The target was a viral A-type inclusion protein from Flavobacteriaceae.

Target sequence: MKNKNMKPQVLLSVFIICFIFSCKEHQPKEAQEFNKKMEQTIAIHDQVMPKMSDINQLLNQLENQIDSTNRAQIESAMQKLQDSHESMMKWMKSFGDEFSKTEINQGIQTKNVDSLQLRLKALEKYNIEAKNLKKHISEAIENANALIEKES

Starting minibinder sequence: MKKELLEELDKEFQEFQEKHKEFRKLVKELKEAGAEDAEELEDMIDDLRMFLFKMDYVIQKEFLKQ

In silico complex, binder last:
Amino acid sequence: MKNKNMKPQVLLSVFIICFIFSCKEHQPKEAQEFNKKMEQTIAIHDQVMPKMSDINQLLNQLENQIDSTNRAQIESAMQKLQDSHESMMKWMKSFGDEFSKTEINQGIQTKNVDSLQLRLKALEKYNIEAKNLKKHISEAIENANALIEKES
Amino acid sequence: MKKELLEELDKEFQEFQEKHKEFRKLVKELKEAGAEDAEELEDMIDDLRMFLFKMDYVIQKEFLKQ
């Protein structure tokens, strides 16, 4: 037998590891999907934060470039940047109000399927919104950069 | 002056968030290794992450007042 001469300490360690895996594998499919989607949504938030900092700097650069010949173009680009920044701010506040510390950091804990489905639907909405916001923010930044390069 | 201080704060905050990610990773490893107090540390690190999310929001809100 492959296990006949194992030390007691090795047997205890294997048992503890199996116990931990067993507890984690009791989660319904919806809970596993929720936890994975939450990680993805937080990753998008983290990717967007440096872009929010970029927007702040671009707004200053564009404001400094305004003159009588470019005002409409510069103000349009600034408006797109401001709108995308404010939309992300709204998303951040709404996300923080919607999801608990446990849901964000440890995963969803309920095993009730109806509750899981409702929470997963809510999270899917926030995930889609975060993806759209990242795209819109990136586009607003690209638009502003094109104007700054054209003026230099 | 206020804009330059905000830019410096934002930079320092981003570095702090990277350090916090390292702390989170180490606390998870301690918990998996069976350290008795790791669960309490994890709870504290989770609280900190929630504060960091709020700090992100507040810092960006102050930038909008520029």
């Amino acid at each position: 037998m492959k296990n006949k001469n194992m030390k007691p300490q090795v047997l205890l360690s294997v048992f503890i590891i199996c116990f931990i895996f067993s507890c984690k594998e009791h989660q319904p499919k919806e809970a596993q999907e929720f936890n994975k989607k939450m990680e993805q949504t937080i990753a998008i938030h983290d990717q967007v934060m440096p872009k929010m900092s970029d927007i702040n700097q671009l707004l200053n650069q564009l404001e400094n470039q305004i003159d009588s010949t470019n005002r409409a173009q510069i103000e349009s680009a600034m408006q797109k940047l401001q709108d995308s920044h404010e939309s992300m701010m709204k998303w951040m506040k709404s996300f923080g109000d919607e999801f608990s510390k446990t849901e964000i950091n440890q995963g969803i804990q309920t095993k009730n399927v109806d509750s899981l489905q409702l929470r997963l639907k809510a999270l899917e909405k926030y995930n889609i919104e975060a993806k759209n916001l990242k795209k819109h923010i990136s586009e607003a930044i690209e638009n502003a950069n094109a104007l700054i390069e054209k003026e230099s | 002056m206020k804009k330059e201080l905000l830019e410096e704060l934002d930079k320092e905050f981003q570095e702090f968030q990277e350090k916090h990610k390292e702390f989170r990773k180490l606390v998870k490893e301690l918990k998996e290794a069976g350290a008795e107090d790791a669960e309490e540390l994890e709870d504290m690190i989770d609280d900190l992450r929630m504060f960091l999310f709020k700090m992100d929001y507040v810092i960006q809100k102050e930038f909008l007042k520029q």

All structures and effects of substitutions described here were computationally predicted, not measured.

## Mutant 1

The binder substitutions Glu29Lys + Asp43Glu + Gln60Gly were predicted to impair binding relative to the starting design, which remained the reference. Gln60, in the binder's second helix, had rested against target Met52 and Met89 and hydrogen-bonded to target Asn56 and His85. Glycine, lacking a side chain, only grazed His85 and Met89. Glu43 preserved the salt bridge to target Lys101, and position 29 made no persistent target contact in either form. The largest local change was at position 60, but that did not establish it as the cause.

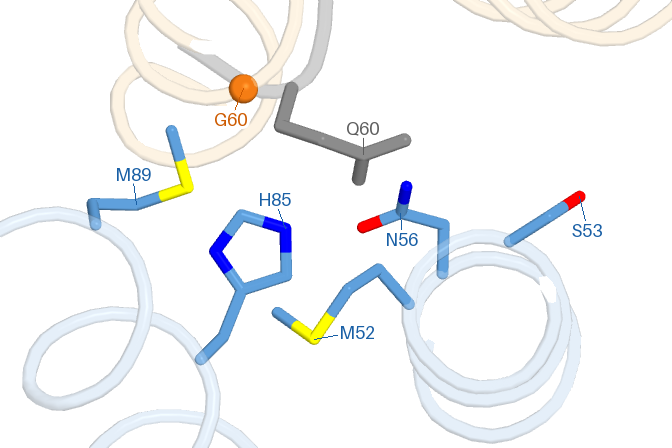
Gln60Gly near target Met52, Asn56, His85 and Met89, with the old side chain in gray, the new residue in orange and target residues in blue. Only one of the repeated predictions is pictured each time, with dashes for its possible hydrogen bonds; the text follows the consensus of the predictions, so the two can differ.

## Mutant 2

Asp56Pro + Lys61Asp + Leu64Tyr ranked lower than the reference. The binder shifted, with Pro56 lying against target Met89 and Met92, whereas Asp56 had met target Met49. Neither Asp61 nor Tyr64 held a contact, although Leu64 had rested on target His85. Binder Gln60 also lost target Met52 and Asn56. Proline lacks the amide hydrogen needed within a helix, so distortion of the second helix was a plausible cause.

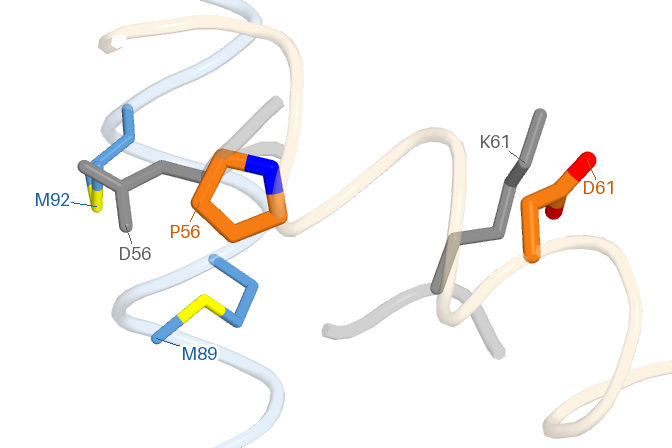
Asp56Pro and Lys61Asp near target Met89 and Met92, with the old binder superimposed on the new pose.

## Mutant 3

The single substitution Gln17Lys was predicted to be beneficial, and this mutant became the reference. Gln17, in the first helix, had made no lasting target contact, while lysine reached the edge of target Asp46 and Met49. Elsewhere, binder Arg49 gained a salt bridge to target Glu39. A positive charge near the target's aspartate may have helped even without a close ion pair.

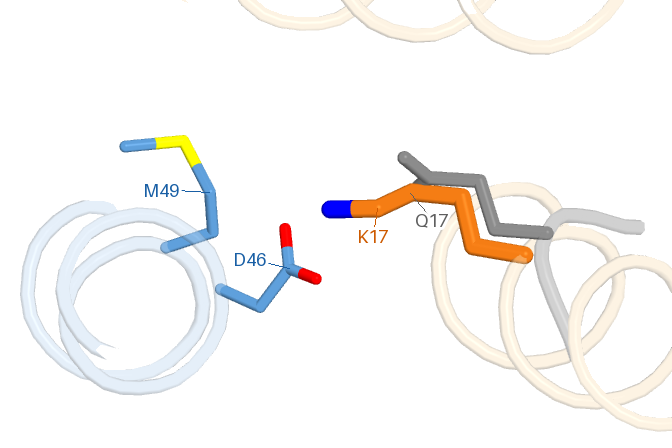
Gln17Lys beside target Asp46 and Met49.

## Mutant 4

Phe13Val + Gln60Gly + Lys61Glu was predicted to be neutral. Position 13 remained out of contact, and position 61 only brushed target Met89 with either charge. Gly60 gave up the glutamine's contacts but hydrogen-bonded to target His85 through its backbone. Binder Glu42 and Leu64 gained contacts with target Gln106 and Glu86, respectively, perhaps offsetting polar links lost by binder Asp10, Lys21 and Arg24. The Gln60 side chain thus appeared dispensable in this setting.

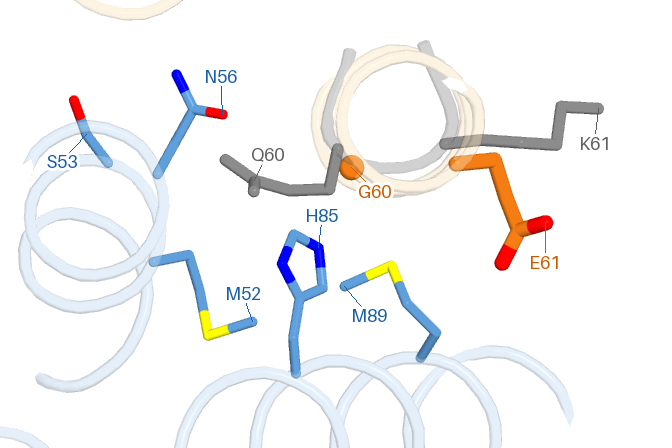
Gln60Gly and Lys61Glu near target Met52, Asn56, His85 and Met89.

## Mutant 5

Lys17Gln + Asp46Glu + Asp47Gln was predicted to be strongly deleterious. No reliable binding arrangement emerged. In the reference, binder Asp46 lay against target Asn105 and hydrogen-bonded to target Gln106, while binder Asp47 paired with target Lys101. Lengthening one aspartate and neutralizing the other may have disrupted this polar patch. Reversing the earlier gain at position 17 seemed insufficient by itself, since the starting design had formed an interface with Gln17.

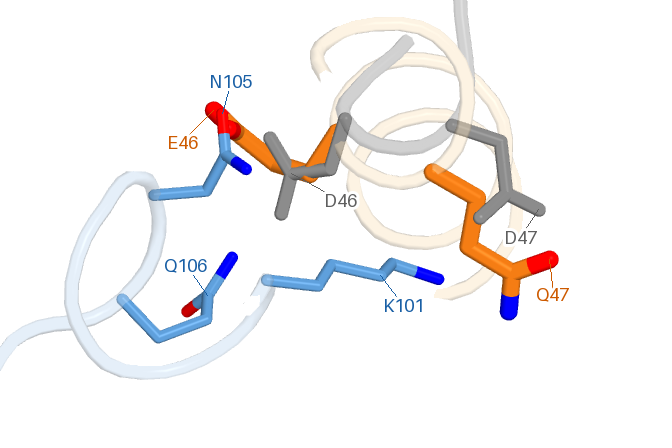
Asp46Glu and Asp47Gln near target Lys101, Asn105 and Gln106, with the mutant superimposed on the earlier pose.

## Mutant 6

Predicted affinity was much lower for Asp10Glu + Glu42Tyr + Met50Glu. Again, the complex could not be modelled with confidence. Binder Asp10 had hydrogen-bonded to target Ser53, and binder Glu42 had only skirted target Gln106. Met50 had nestled against target Lys101 and Ile104. Placing a carboxylate against isoleucine would carry a desolvation cost, making Met50Glu a likely contributor, although it was not tested alone.

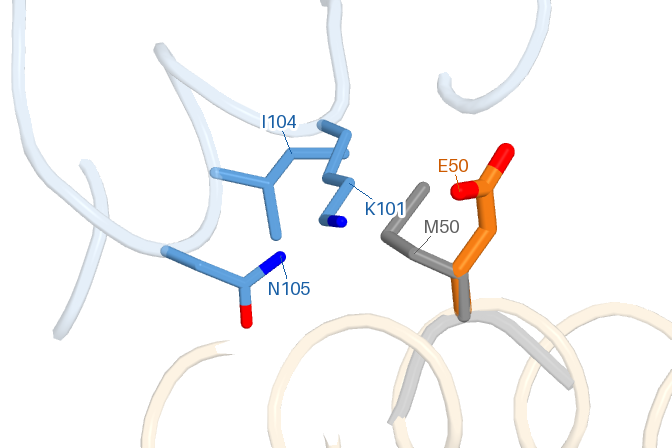
Met50Glu near target Lys101, Ile104 and Asn105, with the mutant superimposed on the earlier pose.

## Mutant 7

His20Gln + Lys61Glu + Phe63Leu ranked about level with the reference. Position 20 had no stable target partner before or after, and Glu61 kept the marginal contact with target Met89. Leu63 met target Asn56 more lightly than phenylalanine had. Nearby interactions were exchanged: binder Arg49 gained a hydrogen bond to the backbone of target Ile104, for example, while binder Gln60 lost its bond to target His85. An aromatic ring at position 63 did not seem essential.

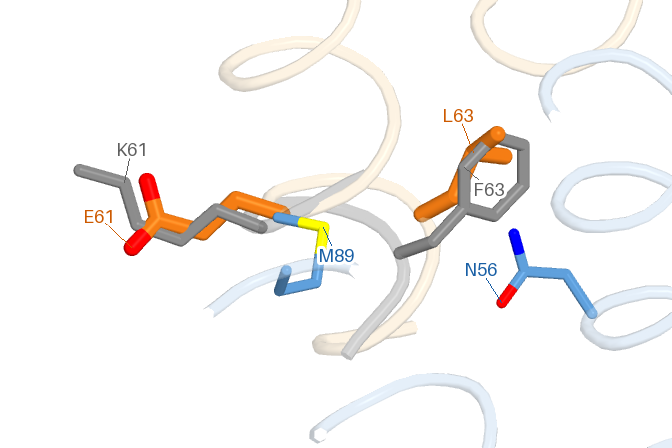
Phe63Leu and Lys61Glu near target Asn56 and Met89.

## Mutant 8

Lys17Arg + Arg24Ala + Tyr57Gly was expected to reduce affinity sharply. Arg17 made fuller contact with target Asp46 and Met49, but Ala24 lost the hydrogen bond to the backbone of target Asn105. Tyr57 had covered target Met89, Met92 and Lys93, whereas glycine scarcely reached the methionines. Binder Arg49 also lost target Glu39 and Ile42. Because the Arg24 bond had disappeared in neutral mutants too, uncovering the methionine surface was the likelier explanation.

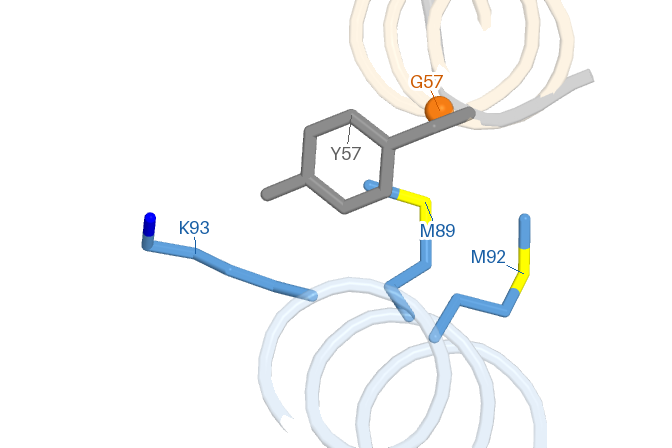
Tyr57Gly opposite target Met89, Met92 and Lys93.

## Mutant 9

On its own, Gln60Phe ranked far lower than the reference. The ring retained contact with target Met52, His85 and Met89 and added target Met49 and Met92, but could not reproduce the hydrogen bonds to target Asn56 and His85. The distant salt bridge from binder Arg49 to target Glu39 also vanished. Since glycine had been tolerated here, losing the amide was probably not the whole explanation. The bulky ring may have altered how the binder seated, despite its added hydrophobic contact.

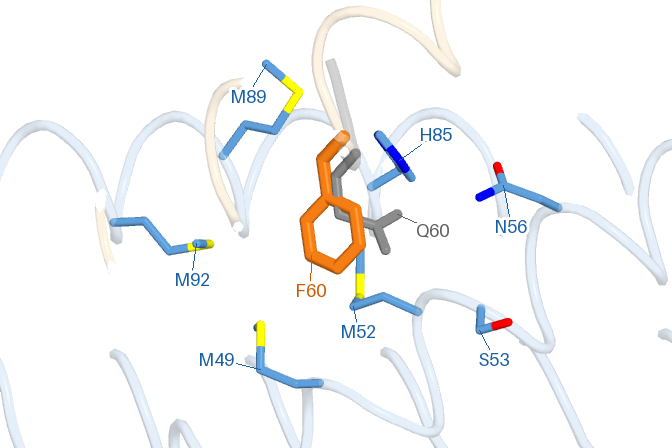
Gln60Phe among target Met49, Met52, Asn56, His85, Met89 and Met92.

## Mutant 10

Gln60Gly + Phe63Leu + Leu64Met left predicted affinity essentially unchanged. Gly60 again formed a backbone hydrogen bond to target His85. Leu63 contacted target Met52 as well as Asn56, and Met64 extended from target His85 to Glu86, possibly compensating for the missing glutamine. Binder Arg49 lost its salt bridge to target Glu39 here too, suggesting that this loss alone did not account for a large penalty.

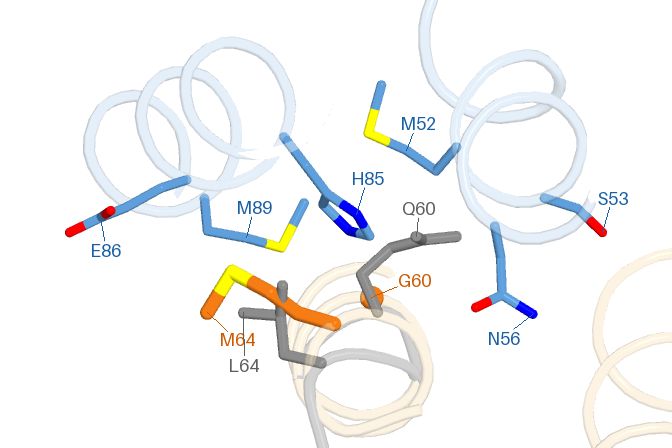
Gln60Gly and Leu64Met near target Met52, Asn56, His85, Glu86 and Met89.

## Mutant 11

Asp10His + Gln14Gly + Arg24His, all in the first helix, was predicted to impair binding severely. His10 touched target Ser53 without the former hydrogen bond, Gly14 lost a faint contact with target Met49, and His24 no longer bonded to the backbone of target Asn105. Binder Arg49 and Tyr57 also lost target Glu39 and Lys93, respectively. Each of these polar links had been lost in a neutral mutant, so the contacts explained the large effect poorly. Glycine may have destabilized the helix.

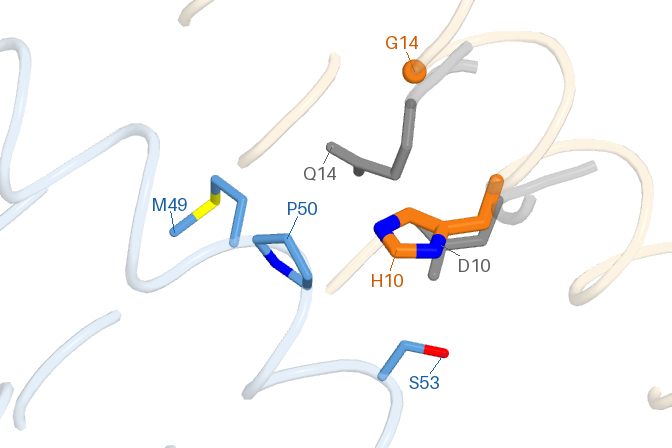
Asp10His and Gln14Gly near target Met49, Pro50 and Ser53.

## Mutant 12

Tyr57Trp was predicted to be neutral. Like tyrosine, tryptophan covered target Met89, Met92 and Lys93, and it added a hydrogen bond to the Met89 backbone. Binder Lys17 gained a salt bridge to target Asp46, while binder Lys3 lost a hydrogen bond to target Asn60. The site accommodated a larger ring, but tyrosine apparently already supplied the useful coverage.

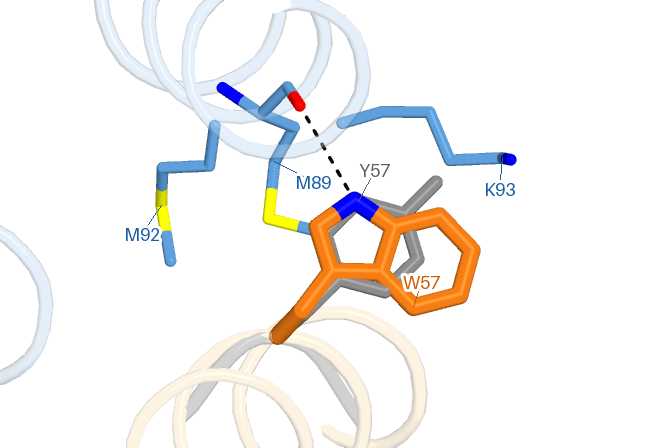
Tyr57Trp against target Met89, Met92 and Lys93.

## Mutant 13

Phe53Met + Gln60Gly + Phe63Leu was expected to reduce affinity. Phe53 had rested against target His45, whereas methionine contacted target Phe95 instead. Gly60 and Leu63 made the same contacts as in neutral mutant 10. That comparison suggested that flexible methionine filled the site less well than the ring, although mutant 10 had also carried Leu64Met.

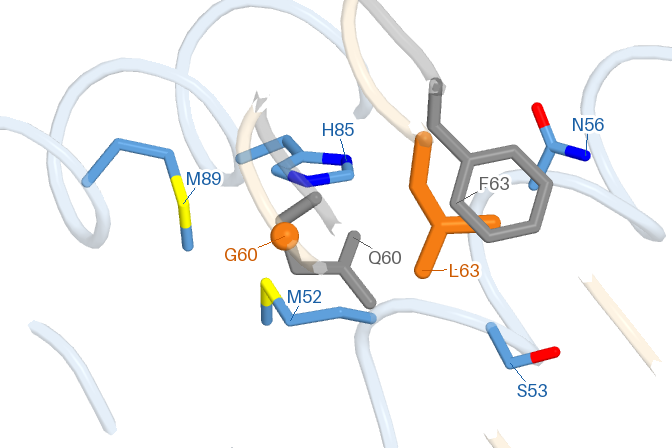
Gln60Gly and Phe63Leu near target Met52, Asn56, His85 and Met89.

## Mutant 14

No appreciable change in affinity was predicted for Glu7Tyr + Phe53Leu + Tyr57Ile. Position 7 traded a hydrogen bond to target Asn60 for contact with target Gln57. Leu53 met target Ile104 instead of His45, and Ile57 retained target Met92 and Lys93, while binder Lys61 moved against target Met89. Branched hydrophobic side chains thus seemed able to replace both rings, at least in this combination.

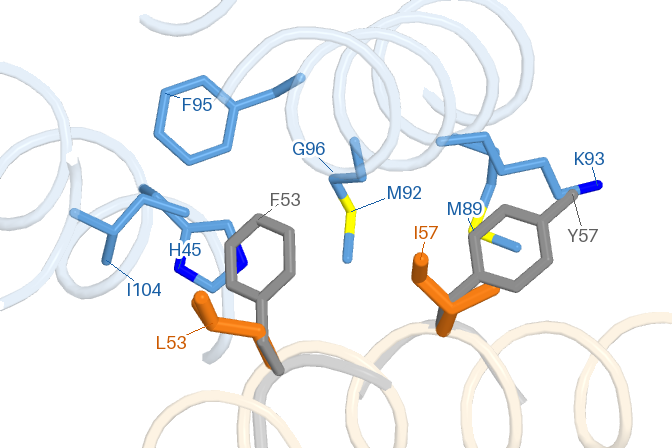
Tyr57Ile and Phe53Leu near target His45, Met89, Met92, Lys93 and Ile104.

## Mutant 15

Asp46Thr + Met50Glu + Asp56Trp ranked far below the reference. No dependable model of the complex was obtained. The substitutions removed the aspartate that bonded to target Gln106, put a charge where methionine had met target Ile104, and added bulk where Asp56 had lain against target Met49. Any could have contributed. Positions 46 and 50 had each been changed in an earlier mutant with the same outcome.

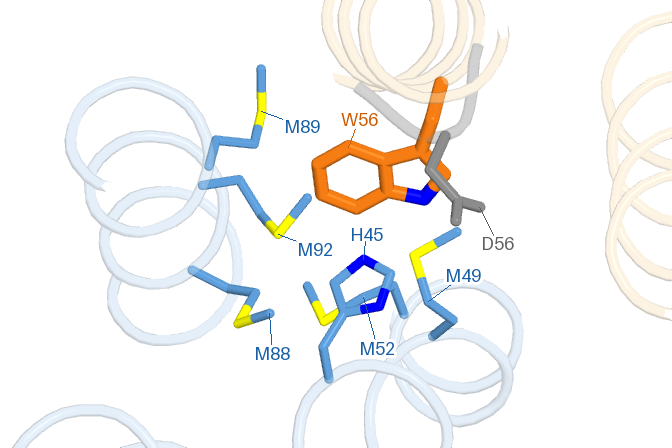
Asp56Trp near target His45, Met49, Met52, Met89 and Met92.

## Mutant 16

Phe53Asn alone was predicted to be highly deleterious. Asparagine kept only a glancing contact with target His45, and binder Arg49 lost its salt bridge to target Glu39. Taken with the leucine and methionine mutants, this suggested that position 53 needed a substantial, well-fitting nonpolar side chain. A short polar amide probably left the site underfilled.

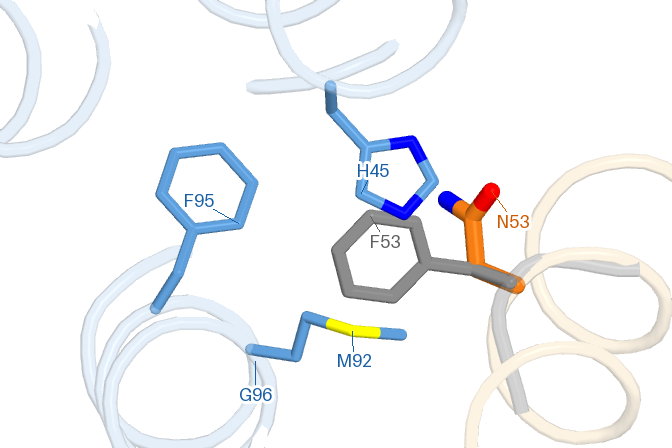
Phe53Asn near target His45, Met92, Phe95 and Gly96.

## Mutant 17

Glu29Lys + Val58Ile + Gln60Gly was expected to enhance affinity greatly and became the reference. Positions 29 and 58 had no persistent target contact before or after, while Gly60 replaced the glutamine's interactions with a backbone hydrogen bond to target His85. Binder Lys17 formed a salt bridge with target Asp46, and binder Gln14 and Asp56 gained contacts with target Pro50 and His45, respectively. Binder Asp10 and Arg24 lost hydrogen bonds, and binder Arg49 lost target Ile42.

These exchanges did not readily explain so large a gain. Gly60 had also appeared in neutral and lower-ranking mutants, including alongside Lys29 in mutant 1, which lacked Lys17 and Ile58 and carried Glu43. Ile58 may have adjusted the binder's own packing, but no substitution could be credited individually.

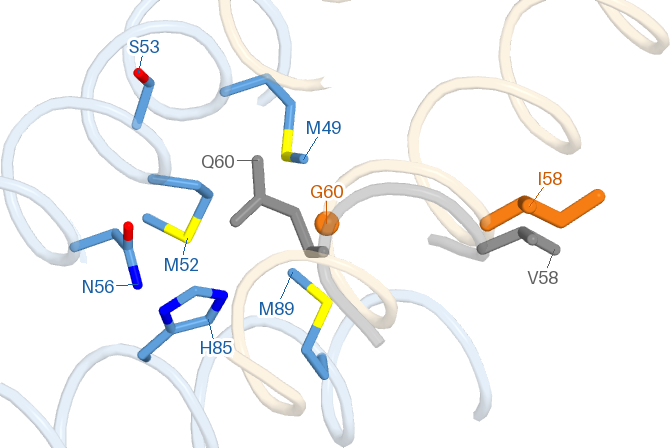
Gln60Gly and Val58Ile near target Met49, Met52, Asn56, His85 and Met89.

## What the predictions favored

The best design carried Gln17Lys + Glu29Lys + Val58Ile + Gln60Gly. It ranked far higher than the starting design, and its interface was modelled with confidence.

Final sequence: MKKELLEELDKEFQEFKEKHKEFRKLVKKLKEAGAEDAEELEDMIDDLRMFLFKMDYIIGKEFLKQ

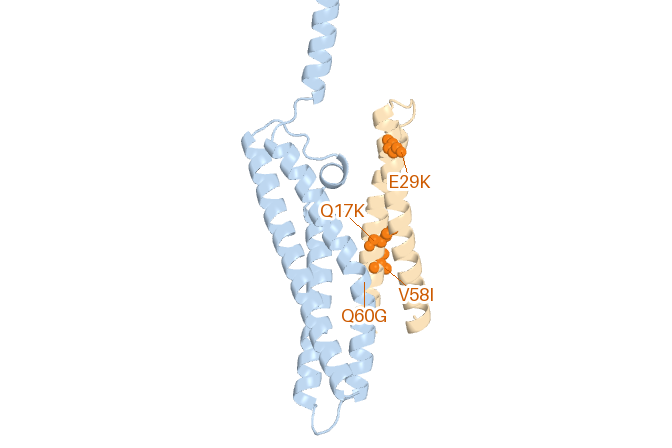
The final complex, with the target in pale blue, the binder in pale orange and side chains that differ from the start as orange spheres.

The predictions favored a nonpolar stripe along the binder's second helix: Met50 against target Lys101 and Ile104, Phe53 against target Ile42 and His45, and Tyr57 across target Met89, Met92 and Lys93. Tryptophan was tolerated at position 57, as was the pairing of Leu53 with Ile57. Farther along, a small residue at position 60, followed by hydrophobic residues at 63 and 64, suited the surface around target Met52, Asn56 and His85, although the effect of glycine depended on the accompanying substitutions.

Complementary polar groups bordered this stripe. Binder Asp43 and Asp47 paired with target Lys101, binder Asp46 bonded to target Gln106, and binder Arg49 engaged target Glu39 and Asn105. On the first helix, Lys17 and Lys21 matched target Asp46, with Lys17 the only substitution predicted to help in isolation.

The clearest choices to avoid were asparagine at position 53 and phenylalanine at 60. On evidence from combined substitutions only, the predictions also disfavored glutamate at 50, proline at 56, glycine at 14 or 57, and changes to the aspartates at 46 and 47.